# Side-chain swaps in a minibinder against 8-oxo-dGTP diphosphatase

The target was 8-oxo-dGTP diphosphatase from an Acholeplasmataceae bacterium.

Target sequence: MYKYTLCFIKRDNQVLMINRNKSPWMGCWNGLGGKIEDGENPTQCIKRELVEEANIDESFYDLKFKGIVTWNQEEFGFDGGLYLYIAELKKEINFFYPLKTREGILDFKEIDWVVSNDNYGTSHNIKYFLPYALKSDILREYNCYFEKNILKKVDVKLIAEDYFEKISY

Starting binder sequence: MEKLAEEQKYTLDDGSTVTANLYRDEDDGRIFLEITIDIKTQDVDADELTAVFDKIYERFEKEVKKYR

Predicted starting complex, target first:
């Protein structure tokens, strides 16, 4: 069982991102999410985190599990992984962005900006999984190998559709 | 693991490579696709990568039909 969740809320050609004011992942833009708490499954975790970080409850979206992102321990001090979700909006959000919150700054970022080569404000591995997660329901594991904070390889494998049943009970 | 098809390999404009292999799990007979992206520079273009993945997926679906 991996310890983290990650979700991108899609609006047109944009995804909602957060620049967090606390660890982990402080100081750069990423999707919403966080650590899975005792007694919750990954789907429960991401729904809680969307309320906590962005004040967006499940009435606003259809949540889709897209797979897992994993990484080597050397880069982050531990081997790890997260459960990856896309939230497709079904209601308009009536806040103006960027929006300052207790958890950080929220903003809708252009997907092209998020995945661009000149973008040093996001994790470099996002461009290797976000485009596929946005366009496909096929479940994938994205295994990211870093050397000295530089992404060197991504291994992509299909994962079984029944995997979702195991994590959303 | 039993390899079921000739390896697909693509070289991106920056020199990075995308390699795809189709396998059968010897224990349960499941067929799966494994894709490796060897990253040479930080200049991998997301649109180019997506197009390569689309080609690999189309080929994967063709190959799987041969085993059904």
């Amino acid at each position: 069982m991996y310890k983290y969740t990650l979700c991108f809320i899609k609006r047109d050609n944009q995804v909602l991102m957060i620049n967090r004011n606390k660890s982990p992942w402080m100081g750069c833009w990423n999707g919403l999410g966080g650590k899975i708490e005792d007694g919750e499954n990954p789907t429960q975790c991401i729904k809680r985190e969307l309320v906590e970080e962005a004040n967006i409850d499940e009435s606003f979206y259809d949540l889709k599990f897209k797979g897992i992102v994993t990484w080597n321990q050397e880069e982050f001090g531990f081997d790890g992984g997260l459960y990856l979700y896309i939230a497709e909006l079904k209601k308009e959000i009536n806040f103006f962005y960027p929006l300052k919150t207790r958890e950080g700054i929220l903003d809708f970022k252009e997907i092209d900006w998020v995945v661009s080569n000149d973008n040093y404000g996001t994790s470099h591995n996002i461009k290797y999984f976000l485009p596929y997660a946005l366009k496909s329901d096929i479940l994938r594991e994205y295994n990211c190998y870093f050397e000295k904070n530089i992404l060197k390889k991504v291994d992509v494998k299909l994962i079984a559709e029944d995997y979702f049943e195991k994590i959303s009970y | 693991m039993e390899k079921l098809a000739e390896e697909q390999k693509y070289t991106l404009d920056d020199g990075s490579t995308v390699t795809a292999n189709l396998y059968r799990d010897e224990d349960d007979g499941r067929i799966f696709l494994e894709i490796t992206i060897d990253i040479k520079t930080q200049d991998v273009d997301a649109d180019e990568l997506t197009a390569v993945f689309d080609k690999i997926y189309e080929r994967f679906e063709k190959e799987v039909k041969k085993y059904r």

All structures and effects on binding described here were computed from predictions of the interface, and none was measured.

## The helix and the loop before it

Predicted affinity for the D54K variant went down relative to the starting binder, which served as the working design. D54, on the binder's helix, had formed a salt bridge with target K135. The lysine found no lasting partner, and binder T50 and Y57 lost their contacts with target K135 and I138. Removing the charge pair probably loosened this stretch of helix.

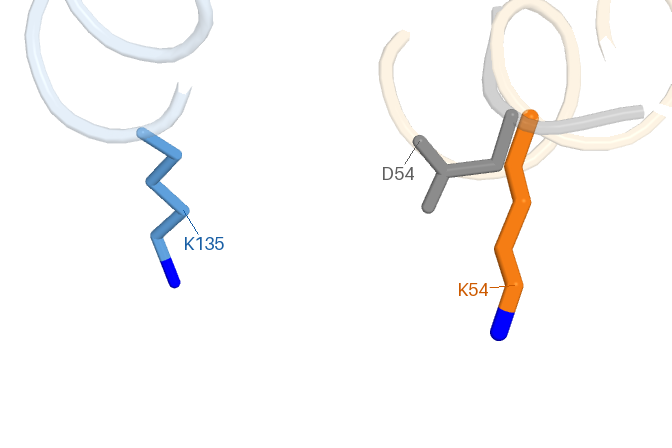
The D54K swap beside target K135, with the old side chain in gray, the new one in orange and target residues in blue. In every panel, a dashed line is a polar contact in that particular model; a bond that most other predictions lack is treated as absent in the text.

Within the binder's loop, the V44W swap decreased predicted affinity. V44 had rested against target Y128 and hydrogen-bonded through its backbone to K127. Tryptophan lay against both, hydrogen-bonded to Y128 and bonded through its backbone to target N117 instead. Binder Q42 gained target H124, while binder T50 lost K135. The new contacts did not amount to a better fit, perhaps because the large ring displaced its neighbours.

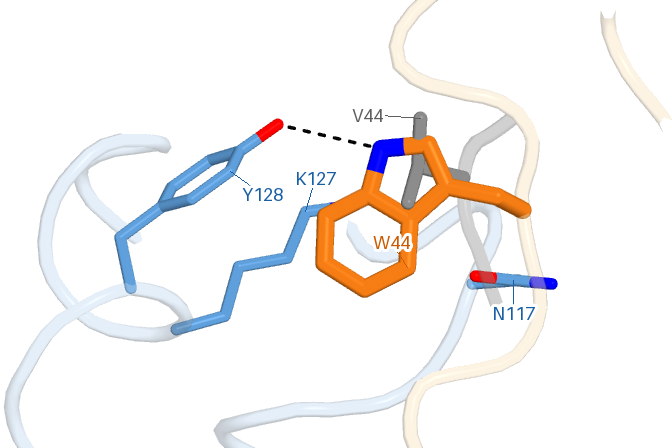
The V44W swap with target N117, K127 and Y128.

When A46R+L49M+T50W was made in the helix, predicted binding fell sharply. Binder A46 had sat against target V115, L49 against Y128 and Y132, and T50 against Y132 and K135. The variant could not be placed reliably on the target. Longer or bulkier side chains may have crowded this face, but no single swap could be blamed.

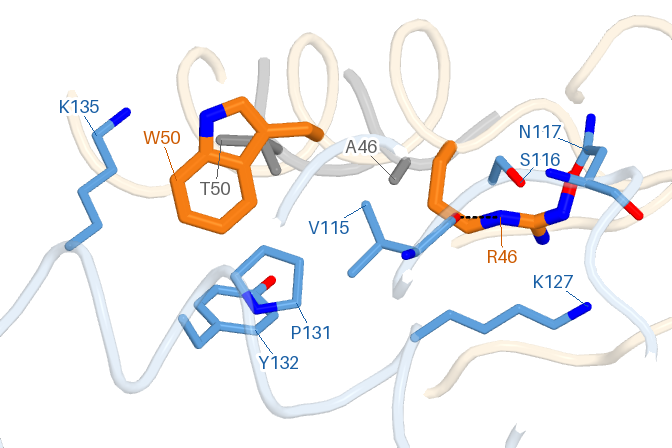
The T50W and A46R swaps with nearby target residues, including V115, P131, Y132 and K135.

For F53S, the computed verdict on binding was neutral. The phenylalanine had reached from the binder's helix to target Y132 and V156. Serine kept only Y132, and elsewhere binder R30 gained a salt bridge with target D162. Either the ring contributed little or the new charge pair offset its loss. The working design was retained.

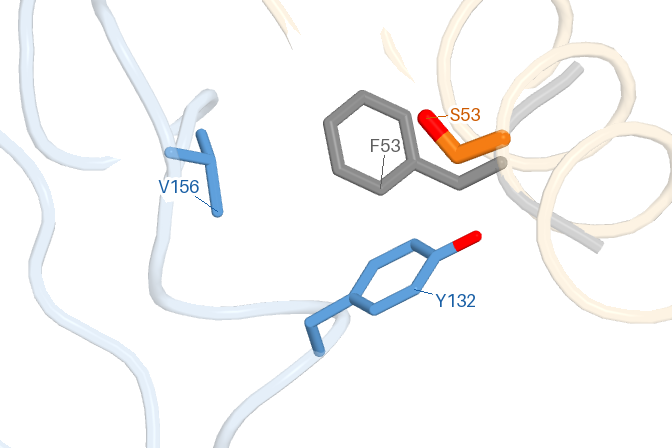
The F53S swap with target Y132 and V156.

The V44D variant was expected to bind far less tightly than the working design. Valine's contacts with target K127 and Y128 gave way to a complex with no dependable arrangement. A carboxylate is costly to shield from water and plausibly made a poor partner for the tyrosine ring, despite the lysine nearby.

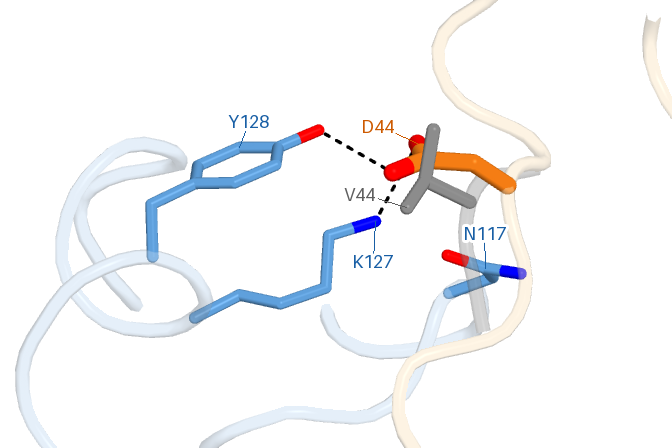
The V44D swap with target N117, K127 and Y128.

## The paired strand and its neighbours

Predicted affinity dropped with I35R. I35 lay in the binder's third strand, whose backbone hydrogen-bonded to a target strand, here at V156. Arginine preserved that bond and added contact with V156, but it brought a positive charge close to target R140. Binder T50 also lost target K135. Repulsion from R140 was a likely cause of the decline.

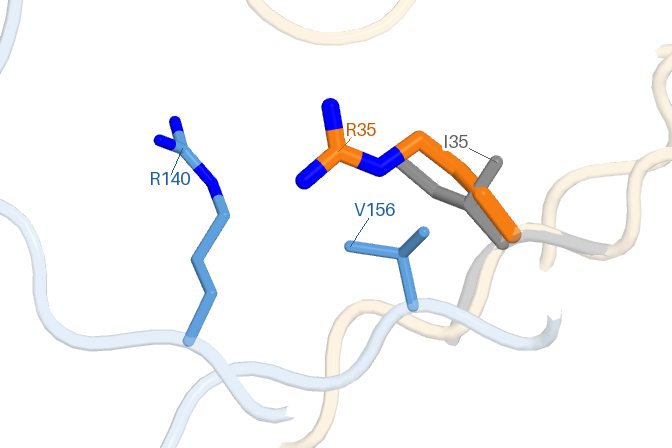
The I35R swap with target R140 and V156.

The combined swap I35W+I39E+V44W greatly decreased the binder's modelled affinity. Binder I35 and I39 had paired with the target's backbone at V156 and K152, and V44 had rested on target Y128. The binder now docked differently, with W35 against target N19, R20, N21 and I105, W44 against K100 and I105, and E39 without a persistent partner. V44W alone had not moved the binder in this way, which suggested that one or both strand swaps were involved.

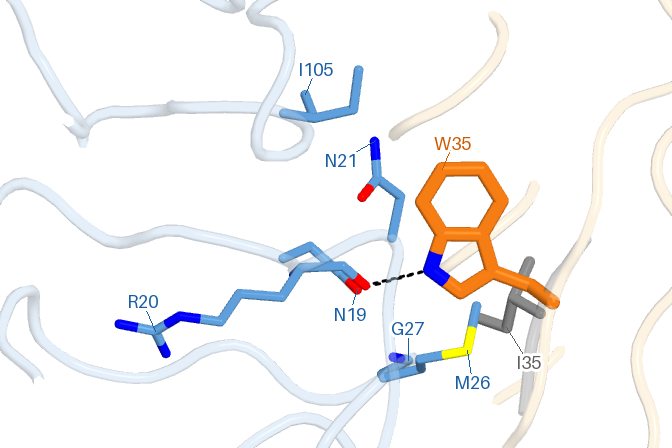
The I35W swap near target N19, R20, N21 and I105, with the old binder laid onto the new pose.

With F53V in the helix, predicted binding stayed about level. Like serine, valine kept the contact with target Y132 and gave up V156, this time with no new salt bridge elsewhere. That made it more likely that the aromatic ring was simply dispensable. The swap was not carried forward.

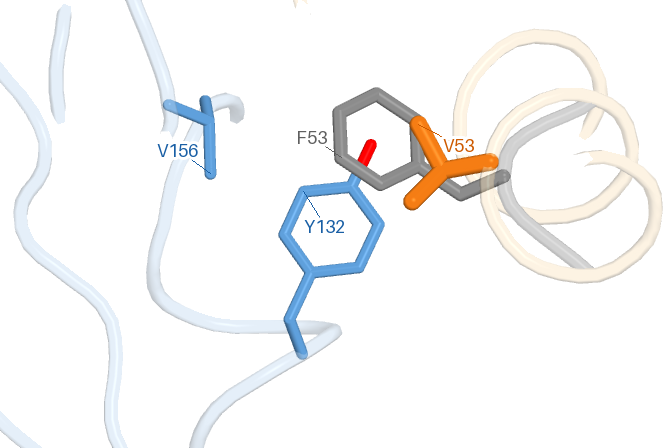
The F53V swap with target Y132 and V156.

The computed verdict on V44M was strongly unfavorable. Where the loop's valine had met target K127 and Y128, methionine left the binder without a credible docked position. Hydrophobicity was evidently not enough, and valine's short, branched shape may have helped to set the loop. The contacts did not explain why methionine fared worse than the larger tryptophan.

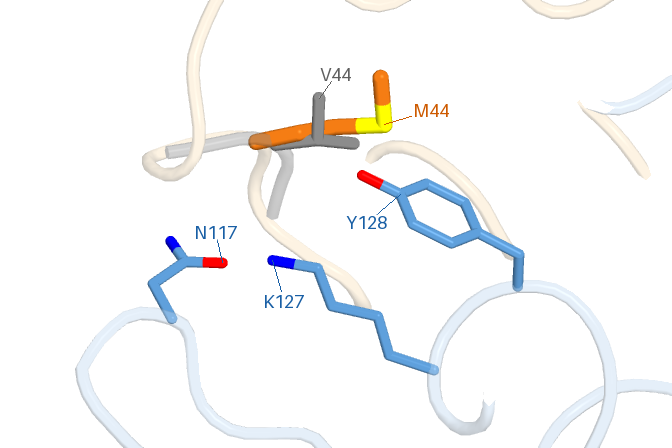
The V44M swap with target N117, K127 and Y128.

The I35K variant was predicted to bind less tightly than the working design. As with arginine, the backbone bond to target V156 survived and the side chain touched V156, but its charge lay near target R140. Binder Y57 also lost target I138. Two similar results from basic residues strengthened the case for electrostatic repulsion.

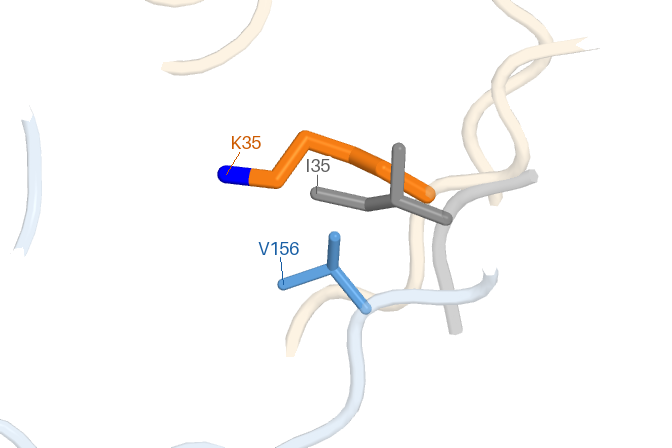
The I35K swap with target V156.

Predicted affinity for the I39W variant went down steeply. At the end of the binder's paired strand, I39 had nestled among target Y128, L151, K152 and K153 while bonding to the backbone of K152. With tryptophan, no trustworthy complex emerged. The site probably suited a compact aliphatic group and lacked room for an indole, a reading also compatible with the earlier variant containing I39E.

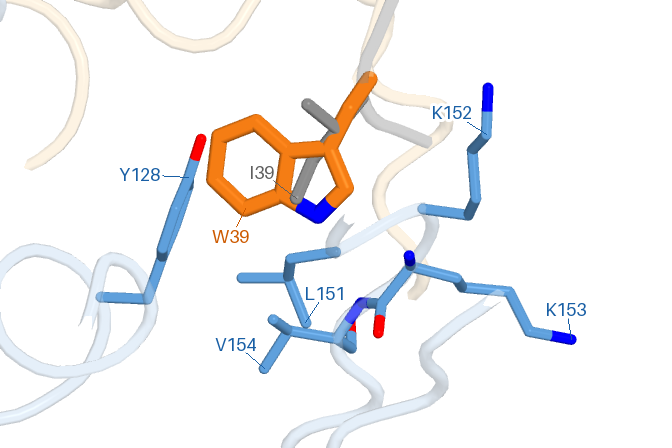
The I39W variant laid onto the earlier design's pose, with target Y128, L151, K152, K153 and V154.

Within the same strand, D38T left predicted affinity about unchanged. The aspartate had only grazed target K152 and K153, and threonine grazed K152 alone. Although it lay near two lysines, the acidic group apparently added little. The working design was kept.

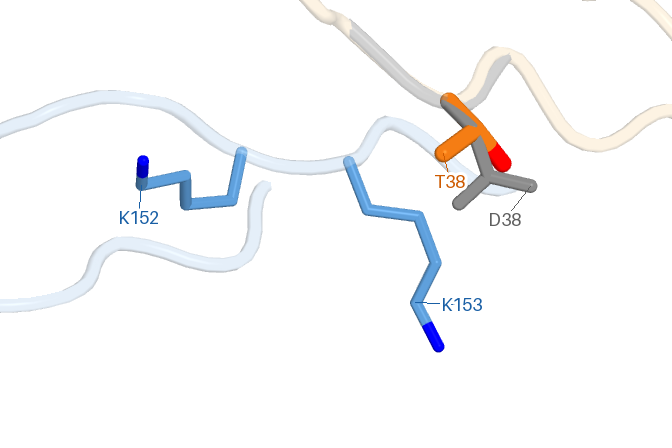
The D38T swap with target K152 and K153.

When L33E+D43S+V44A was introduced, modelled binding fell a long way. In the strand, glutamate kept leucine's contact with target L158. In the loop, S43 lost the backbone bond to target N117, and A44 lost both K127 and Y128. The binder shifted, so that its I37 and I39 left Y128 and its E34 approached the like-charged target D155. New contacts from binder I35 and D38 did not compensate. Release of the loop was a plausible cause, although the swaps were not tested separately.

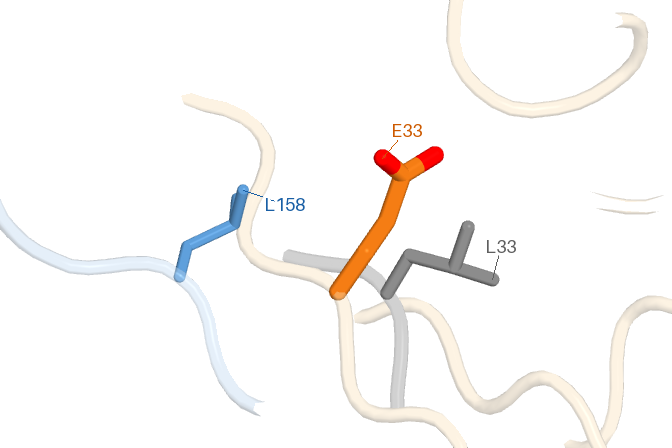
The L33E swap with target L158.

## The helix and the sheet beside it

For R30E+L49P+D54Q, the predicted effect on binding was very unfavorable. Binder R30 lost its faint contact with target A160. L49 had leaned on target Y128 and Y132, whereas proline made only a backbone hydrogen bond to Y132. Q54 lacked the salt bridge to target K135, which binder T50 also left, while binder Q42 gained a bond to target L151. Proline tends to distort helices, but its share of the loss could not be separated from the others.

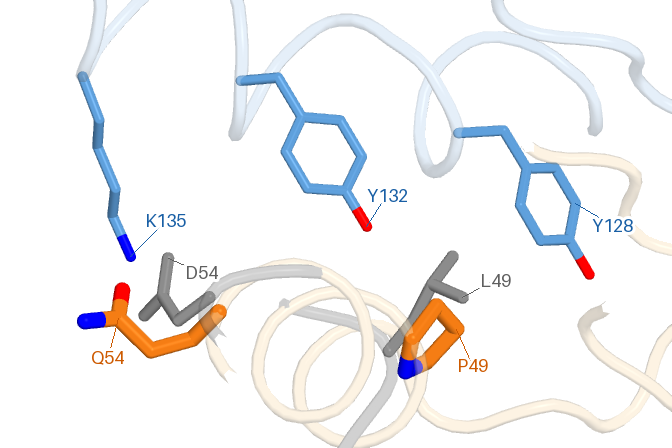
The L49P and D54Q swaps with target Y128, Y132 and K135.

The E61K variant was expected to bind more tightly, and it became the working design. Neither glutamate nor lysine at this helix position held a consistent contact with the target, and binder Y57 lost target I138. The contacts therefore did not explain the gain. One possibility was that reversing a charge on this acidic binder improved longer-range electrostatics.

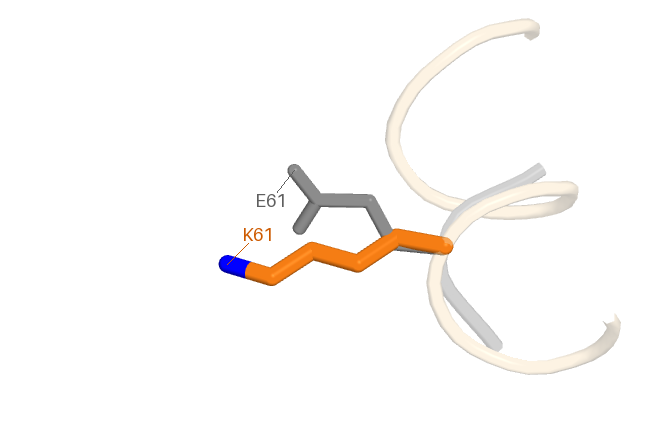
The E61K swap, with no target residue close enough to be drawn.

Predicted affinity went up when F53G was added to E61K, and the swap was carried forward. Phenylalanine had contacted target Y132 and V156, whereas glycine only brushed Y132. Elsewhere, binder D54 gained a backbone hydrogen bond to Y132, and binder I31 came against target A160. Removing the side chain may have let the helix settle closer, despite glycine's usual cost to helix stability. Serine and valine had been neutral, but they were tested without E61K, so the comparison was imperfect.

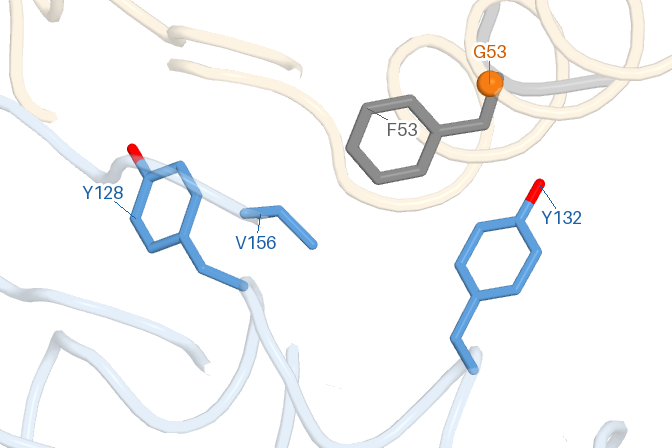
The F53G swap with target Y128, Y132 and V156.

Within this binder, L33I+E34L+V64L increased predicted affinity and gave the next working design. I33 kept leucine's backbone bond and side-chain contact with target L158 and also reached A160. E34 had skimmed target V156, and L34 skimmed D155, V156 and K157. On the helix, L64 lay against target F164 as valine had. Isoleucine's preference for strands, leucine's for helices and the removal of an acid near D155 could each have helped, but none was isolated.

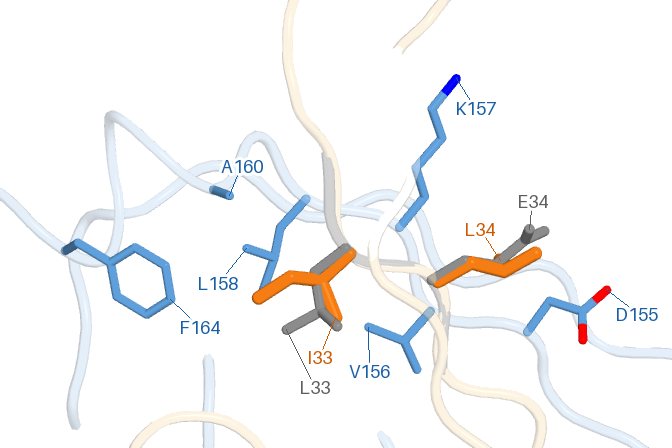
The L33I and E34L swaps with nearby target residues, including D155, K157, L158 and A160.

With L22M in the binder's second strand, computed binding held roughly steady. Leucine had made marginal contact with target A160, and methionine made none that lasted. Binder Y57 gained target R140, while binder V44 lost a backbone bond to target N117. The position seemed peripheral, and the swap was not kept.

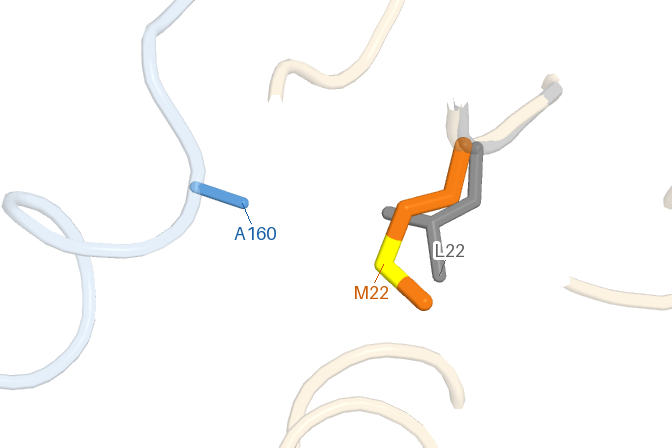
The L22M swap with target A160.

For F60K, the computed verdict was unfavorable, and the working design stood. The helix's phenylalanine had lightly touched target F164, which lysine did not engage. Binder I31 and I33 both lost target A160, including the backbone bond from I31. Gains elsewhere, among them a salt bridge from binder D25 to target K157, did not make up for this. F60 may have supported the strand from within the binder, a role ill suited to a charged side chain.

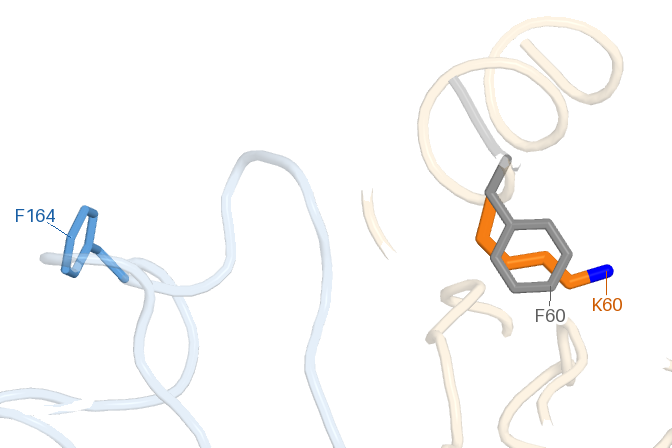
The F60K swap with target F164.

## What the target wanted from a binder

The best design carried L33I+E34L+F53G+E61K+V64L. It had a confidently modelled interface and was predicted to bind far better than the starting binder.

Final binder sequence: MEKLAEEQKYTLDDGSTVTANLYRDEDDGRIFILITIDIKTQDVDADELTAVGDKIYERFKKELKKYR

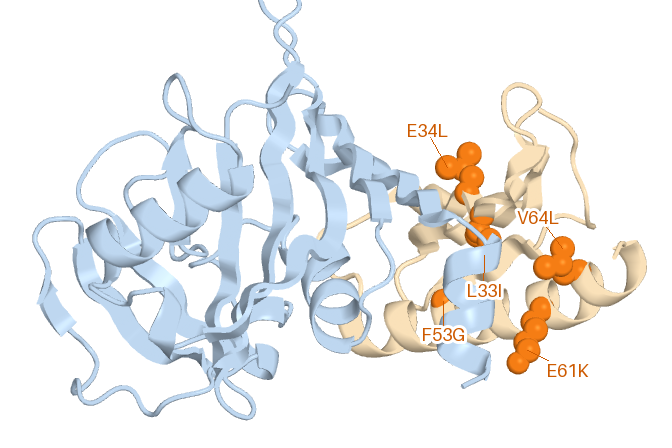
The whole final complex, with the target in pale blue, the binder in pale orange and the side chains that differ from the start as orange spheres.

The predictions favored a binder that extended the target's sheet. In the final model, the backbones of binder I31, I33, I35, I37 and I39 paired with target A160, L158, V156, V154 and K152, respectively. Isoleucine, branched and nonpolar, filled all these positions. Bulk at 39 and positive charge at 35, near target R140, were disfavored, whereas position 38 accepted threonine.

Target Y128 gathered binder I37, I39, V44 and L49 into a hydrophobic cluster, while the backbone of binder residues 42 to 44 bonded to target N117 and K127. Valine was preferred at 44 over tryptophan, methionine and aspartate. Variants that enlarged 46, 49 and 50 together, or included proline at 49, fared much worse, although those swaps were never tested alone.

Along the binder's helix, the predictions favored aspartate at 54 opposite target K135, glycine at 53 beside target Y132, phenylalanine over lysine at 60, and lysine over glutamate at 61. In the final model, binder Y57 lay against target Y132, L158 and Y163, and binder K61 and L64 both reached target F164. Overall, the predictions favored intact strand pairing and compact side chains around Y128, and they rarely rewarded added bulk.